Engineer: How does a nanobody hold a site where greasy side chains and exposed backbone lie next to charges of both signs? The target is a Trm112p-like protein from Planctomycetota.

Target sequence: MSQDDLLALIQCPITQQKLVYADQTLIEEINQRIEQNDVRDQQDQRVQAPLEGGLVSADGKFLYAIRGGIPTLVADRAIALVA

Starting nanobody: DVQLVESGGGLVQAGGSLRVSCAASGRTSSINAMGWFRQAPGKEREFVAAINWYGDTTYYADSVKGRFTISRDSAKNTVYLQMNSLKPEDTAVYYCAAGKLILVSDIPGADKYDYWGQGTQVTVSS

Analyst: Every structure and outcome here is computed, with no binder made or measured. Numbering runs sequentially along each chain, without an antibody scheme.

The target offers a helix bearing Leu26, Glu29, Ile30 and Arg33, and loops bearing Asp38, Val39, Lys61 and Ile79 through Ala83. The binder's CDR3 makes most of the starting contacts, including backbone hydrogen bonds from Ile102 and Val104 to the target's Val82 and Ala80, respectively.

Engineer: What does tyrosine in place of the binder's Leu103 do?

Analyst: It is inferior by the score. Leucine rests against the target's Arg33, Val39 and Ile79, while the variant has no reliable pose. A polar hydroxyl may be hard to house in this largely greasy spot. The starting design remains the running best.

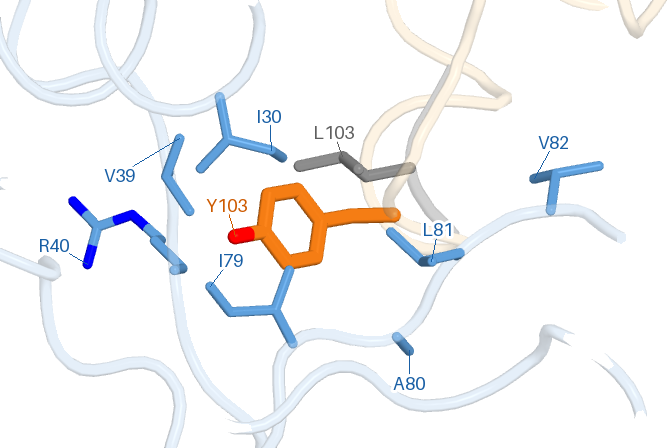
Tyrosine in place of Leu103, overlaid on the earlier pose near target Val39 and Ile79, with the old side chain gray, the new one orange and target residues blue. Only one of the repeated predictions is pictured each time, with dashes for its possible hydrogen bonds; the discussion ignores those that don't recur across predictions.

Engineer: And isoleucine in place of the binder's Val104?

Analyst: The modelled interaction gets weaker. Valine lies against the target's Ala80 and shares a backbone hydrogen bond with it. Isoleucine leaves the placement uncertain, perhaps because an extra carbon crowds that close pairing. Valine stays.

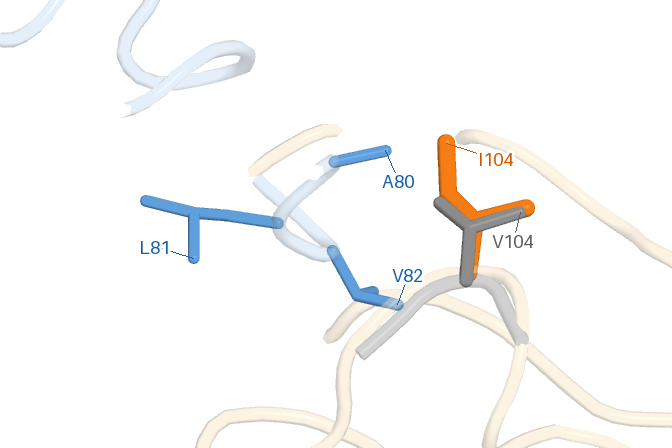
Isoleucine in place of Val104, overlaid on the earlier pose beside target Ala80, Leu81 and Val82.

Engineer: What about glycine in place of Thr57, in CDR2?

Analyst: That underperforms in silico and is dropped. Threonine only grazes the target's Lys61 and Ala83, which hardly explains why the variant lacks a dependable pose. Glycine might loosen the loop.

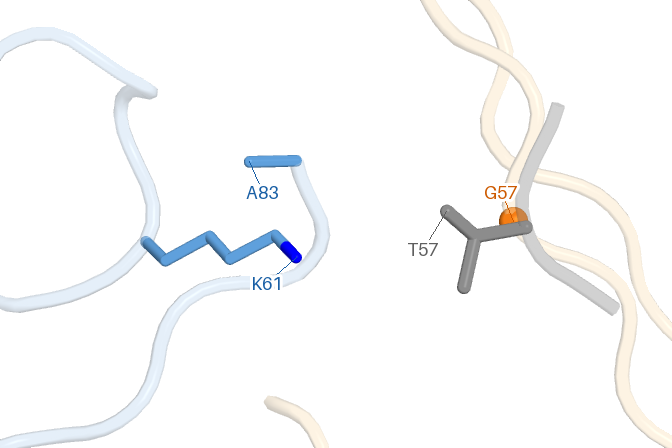
Glycine in place of Thr57, near target Lys61 and Ala83.

Engineer: Suppose the binder takes lysine in place of Leu101, threonine in place of Ile107 and histidine in place of Lys112.

Analyst: Together they are predicted to destabilize the complex, so none is kept. Before the change, Leu101 sits against the target's Leu26, Glu29 and Ile30, Ile107 touches Val82, and Lys112 forms a salt bridge with Asp38. Afterward there is no trustworthy pose. Giving up greasy surface and a charge pair could both matter, but no single mutation can be blamed.

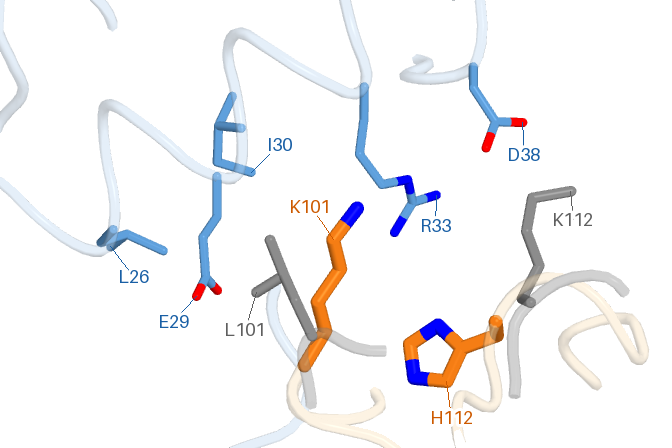
Lysine in place of Leu101 and histidine in place of Lys112, overlaid on the earlier pose near target Leu26, Glu29, Ile30 and Asp38.

Engineer: How does methionine in place of Ala33, in CDR1, fare?

Analyst: By the score it is inferior, and alanine stays. Alanine just brushes the target's Val82, and the methionine variant cannot be placed with confidence. There may be too little room for a long side chain, though the contacts do not establish that.

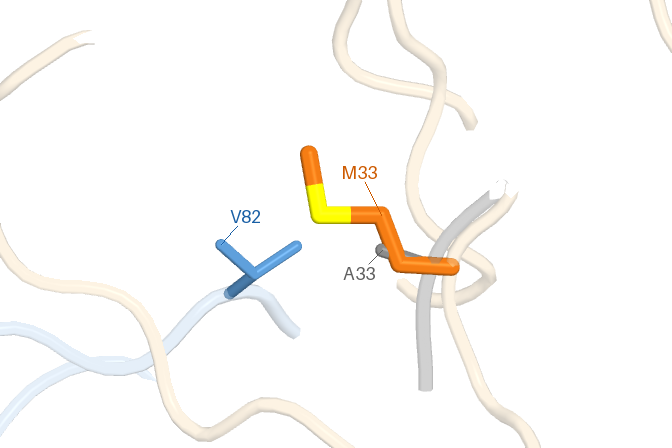
Methionine in place of Ala33, overlaid on the earlier pose near target Val82.

Engineer: What happens with glycine in place of the binder's Ile102?

Analyst: The modelled interaction gets much stronger, and this becomes the running best. Glycine keeps the backbone hydrogen bond to the target's Val82 but loses the side-chain contact with it. The binder's Asn32 also loses its hydrogen bond to Val82, and Asn52 and Leu101 stop pressing on the target's Ala83 and Leu26, respectively. Such losses do not explain a gain. Possibly isoleucine, which branches right beside the backbone, strains the fit here.

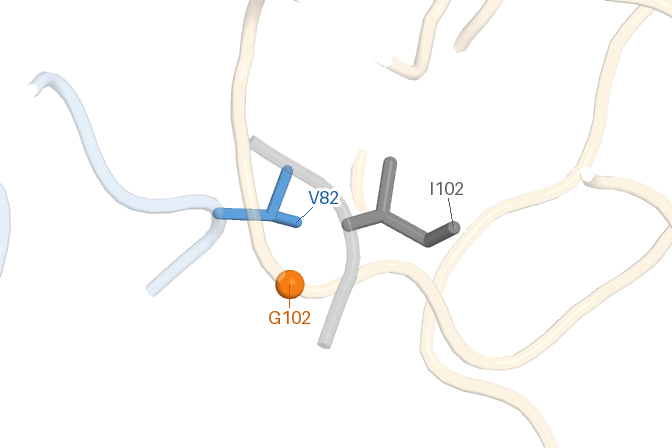
Glycine in place of Ile102, beside target Val82.

Engineer: On that design, what of leucine in place of Val104?

Analyst: It underperforms badly in silico and is discarded. Valine pairs with the target's Ala80 through both backbone and side chain, whereas leucine yields no credible pose. Since isoleucine also does worse, I infer that this position has little room beyond a valine.

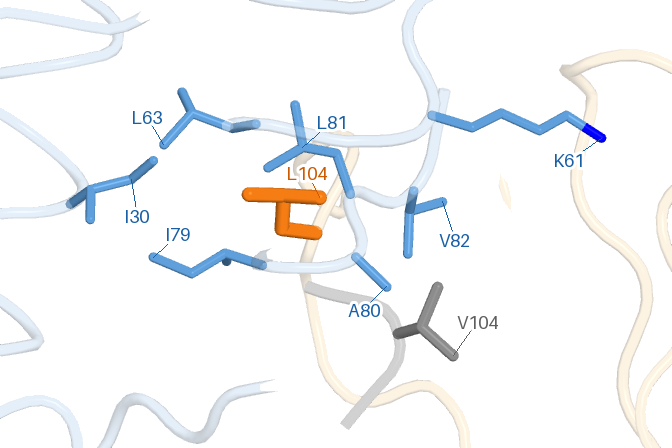
Leucine in place of Val104, overlaid on the earlier pose near target Ile79, Ala80, Leu81 and Val82.

Engineer: Take three CDR3 mutations together: glycine in place of Pro108, arginine in place of Gly109 and arginine in place of Lys112.

Analyst: The combination is superior by the score and becomes the running best. Position 108 has no lasting target contact before or after. Arg109 makes a salt bridge with the target's Asp38, which Gly109 cannot do, while position 112 gives up its own bridge to that residue. Both arginines lie near the like charge of the target's Arg33.

Elsewhere, the binder's Asp56 gains a salt bridge with the target's Lys61, and Val104 gains contact with Leu81. The loop may settle more comfortably, but the credit belongs to the set.

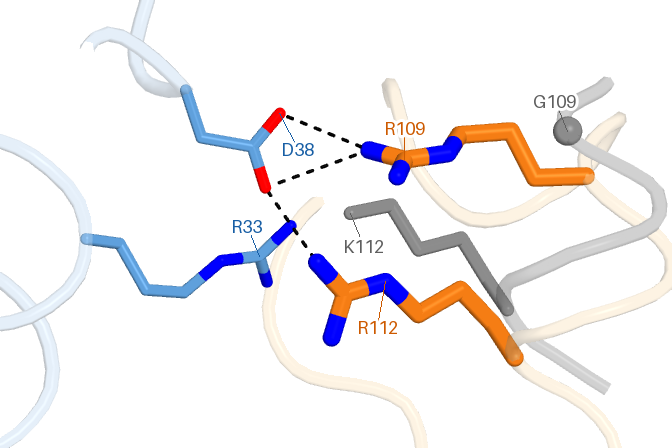
Arginine in place of both Gly109 and Lys112, near target Arg33 and Asp38.

Engineer: What does lysine in place of Asn52, in CDR2, bring?

Analyst: It is predicted to destabilize the complex, so asparagine stays. Lysine hydrogen bonds to the backbone of the target's Ala83, which asparagine only skims in the running best. However, the binder's Asp56 and Thr57 lose their bonds to the target's Lys61, and Leu101 comes off Val82. The new bond seems to cost more than it returns.

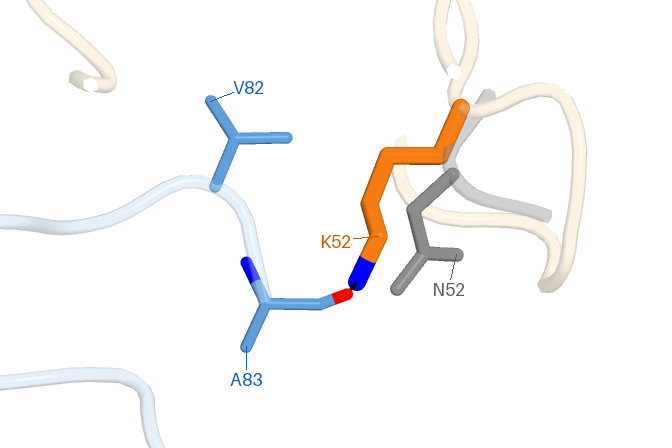
Lysine in place of Asn52, near target Val82 and Ala83.

Engineer: And leucine in place of the binder's Gly102?

Analyst: This variant outperforms the running best in silico and replaces it. The backbone hydrogen bond to the target's Val82 persists, and the new side chain nestles against Glu29 and Ile30 on the helix. Leucine branches one carbon farther out than isoleucine, which may let it add greasy contact without straining the backbone pairing.

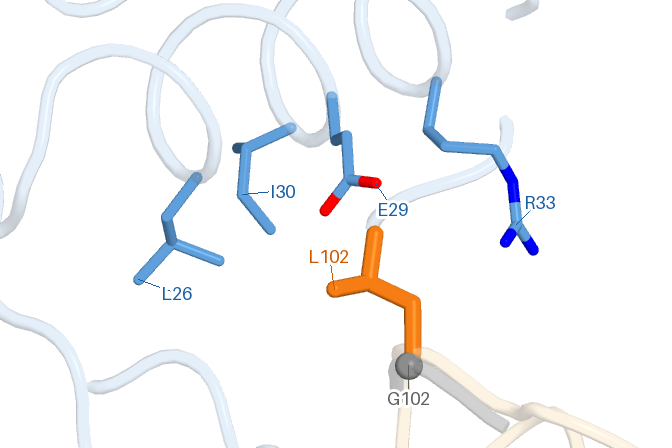
Leucine in place of Gly102, near target Leu26, Glu29, Ile30 and Arg33.

Engineer: Consider a binder with aspartate in place of Asn32, phenylalanine in place of Arg109 and phenylalanine in place of Arg112.

Analyst: The modelled interaction becomes far weaker, and all three are dropped. Asn32 has only a glancing contact with the target's Val82, and neither Asp32 nor Phe109 holds any steady contact, so the salt bridge to Asp38 is gone. Phe112 leans on the target's Arg33.

The binder's Tyr54 and Val104 gain contact with Val82, but Ile107 loses it, and Thr57 loses its hydrogen bond to Lys61. The missing salt bridge is a plausible cause, though it is not isolated.

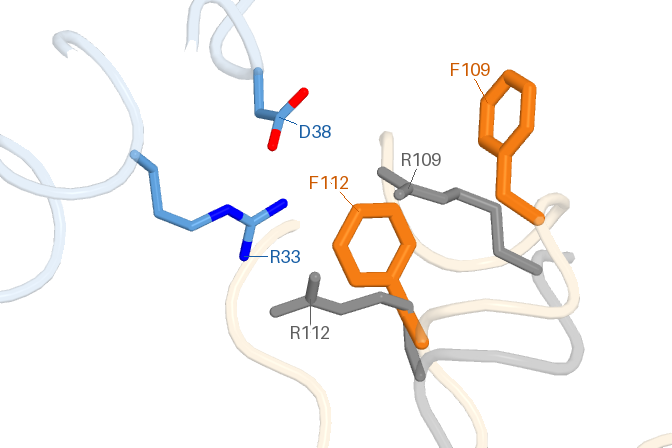
Phenylalanine in place of both Arg109 and Arg112, near target Arg33 and Asp38.

Engineer: How about tyrosine in place of the binder's Leu101?

Analyst: It is markedly inferior by the score, and leucine stays. In the running best, leucine touches the target's Val82. Tyrosine instead lies against Thr25 and Glu29, with a backbone hydrogen bond to Arg33. The binder's Asn32 regains its hold on Val82, but Leu102 loses Glu29 and Ile30, and Thr57 loses its bond to Lys61. The ring appears to claim the helix at its neighbor's expense.

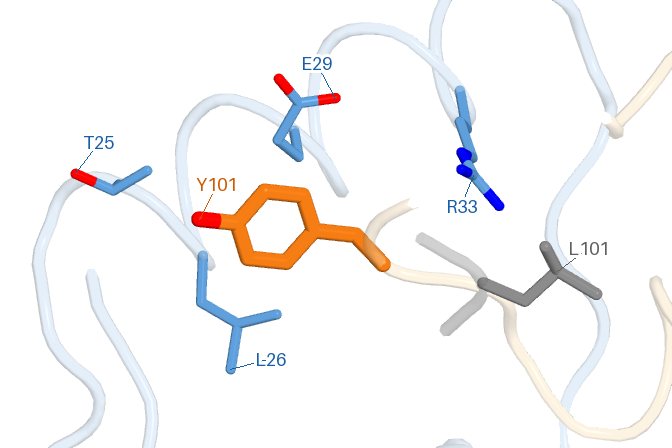
Tyrosine in place of Leu101, with the old binder overlaid on the new pose near target Thr25, Leu26, Glu29 and Arg33.

Engineer: What follows from tyrosine in place of the binder's Arg112?

Analyst: The modelled interaction is essentially unchanged, and the running best keeps arginine. Tyrosine removes a like charge near the target's Arg33, lies against that residue and hydrogen bonds to both it and Asp38. These attractive contacts bring no clear predicted gain, which suggests that this position is tolerant.

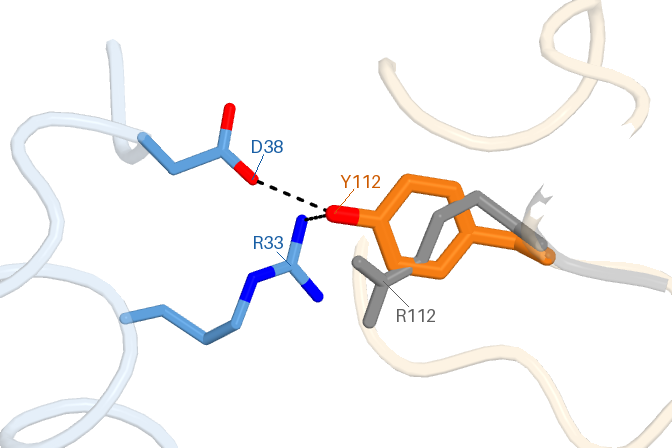
Tyrosine in place of Arg112, near target Arg33 and Asp38.

Engineer: In CDR3, what about tyrosine in place of Leu103, asparagine in place of Asp106 and glutamate in place of Arg109?

Analyst: That set is predicted to destabilize the complex severely and is not kept. In the running best, Leu103 touches the target's Arg33 and Val39, Asp106 pairs with Arg33, and Arg109 pairs with Asp38. The variant has no convincing pose. It removes the charges behind both salt bridges and includes a tyrosine that is unfavorable alone in the starting design, so several causes are possible.

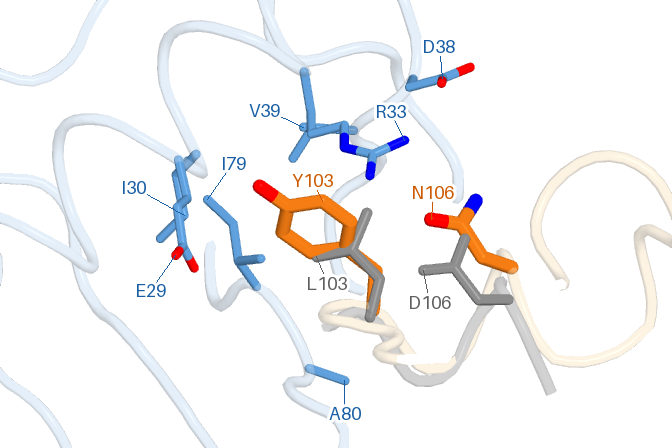
Tyrosine in place of Leu103 and asparagine in place of Asp106, near target Arg33, Asp38, Val39 and Ile79.

Engineer: And phenylalanine in place of the binder's Leu103?

Analyst: It comes out about level by the score, so leucine stays. The ring keeps the contacts with the target's Arg33 and Val39 and adds Ile30, Ile79 and Leu81, without clear benefit. A ring evidently fits, which points to the hydroxyl as tyrosine's problem, although the designs compared also differ elsewhere.

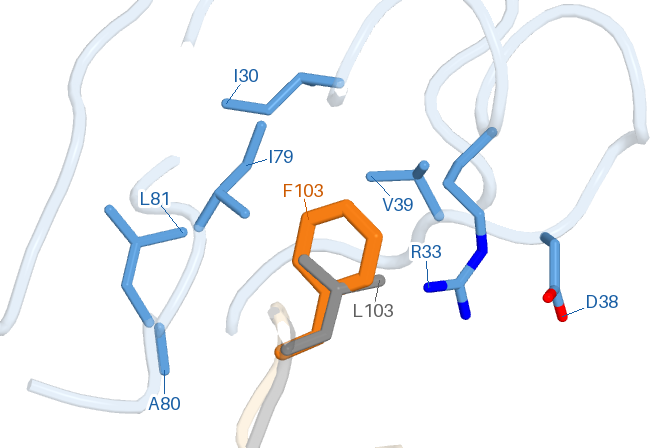
Phenylalanine in place of Leu103, among target Ile30, Arg33, Val39, Ile79 and Leu81.

Engineer: What does tryptophan in place of Asn32, in CDR1, do?

Analyst: It underperforms in silico, and asparagine stays. Both side chains make only marginal contact with the target's Val82, so the contacts leave the loss unexplained.

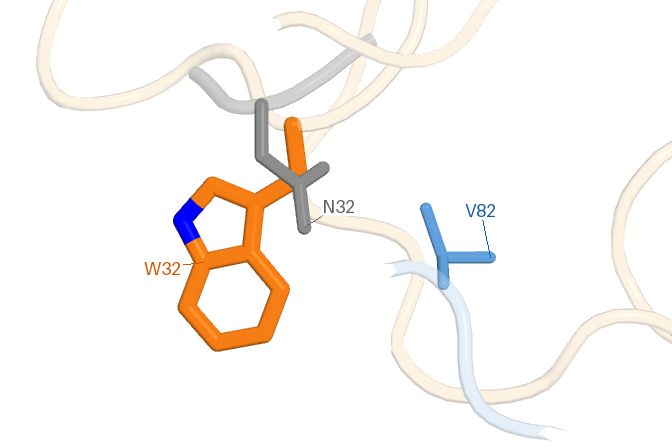
Tryptophan in place of Asn32, near target Val82.

Engineer: Which design is best overall?

Analyst: The one with leucine in place of Ile102, glycine in place of Pro108, and arginine in place of both Gly109 and Lys112. It is far superior to the start by the score, and its interface is predicted with confidence.

Final nanobody: DVQLVESGGGLVQAGGSLRVSCAASGRTSSINAMGWFRQAPGKEREFVAAINWYGDTTYYADSVKGRFTISRDSAKNTVYLQMNSLKPEDTAVYYCAAGKLLLVSDIGRADRYDYWGQGTQVTVSS

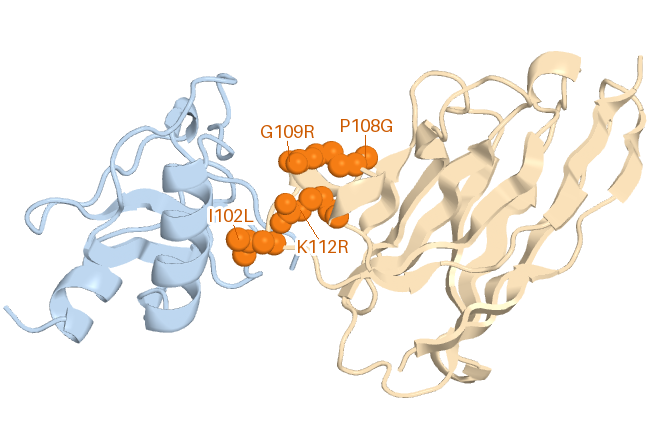
The whole final complex, with the target pale blue, the binder pale orange and the side chains that differ from the start as orange spheres.

Engineer: What does this target want from a binder?

Analyst: The predictions favor a CDR3 whose positions 102 and 104 hydrogen bond, backbone to backbone, with the target's Val82 and Ala80. They prefer leucine at 102, reaching the target's Glu29 and Ile30, and nothing larger than valine at 104. Position 103 suits a nonpolar leucine or phenylalanine against Arg33 and Val39, while the binder's Leu101 and Ile107 cover Val82.

Around that core, the favored design pairs its Asp106 with the target's Arg33 and its Arg109 with Asp38, though neither is varied alone. Position 112 accepts arginine or tyrosine. In CDR2, Asn52 and Thr57 hydrogen bond to the target's Ala83 and Lys61.

The predictions disfavor isoleucine at binder position 102, tyrosine at 101 or 103, lysine at 52, glycine at 57 and added bulk at 32 or 33. Extra contacts alone are no assurance of stronger predicted binding, especially when they displace existing ones.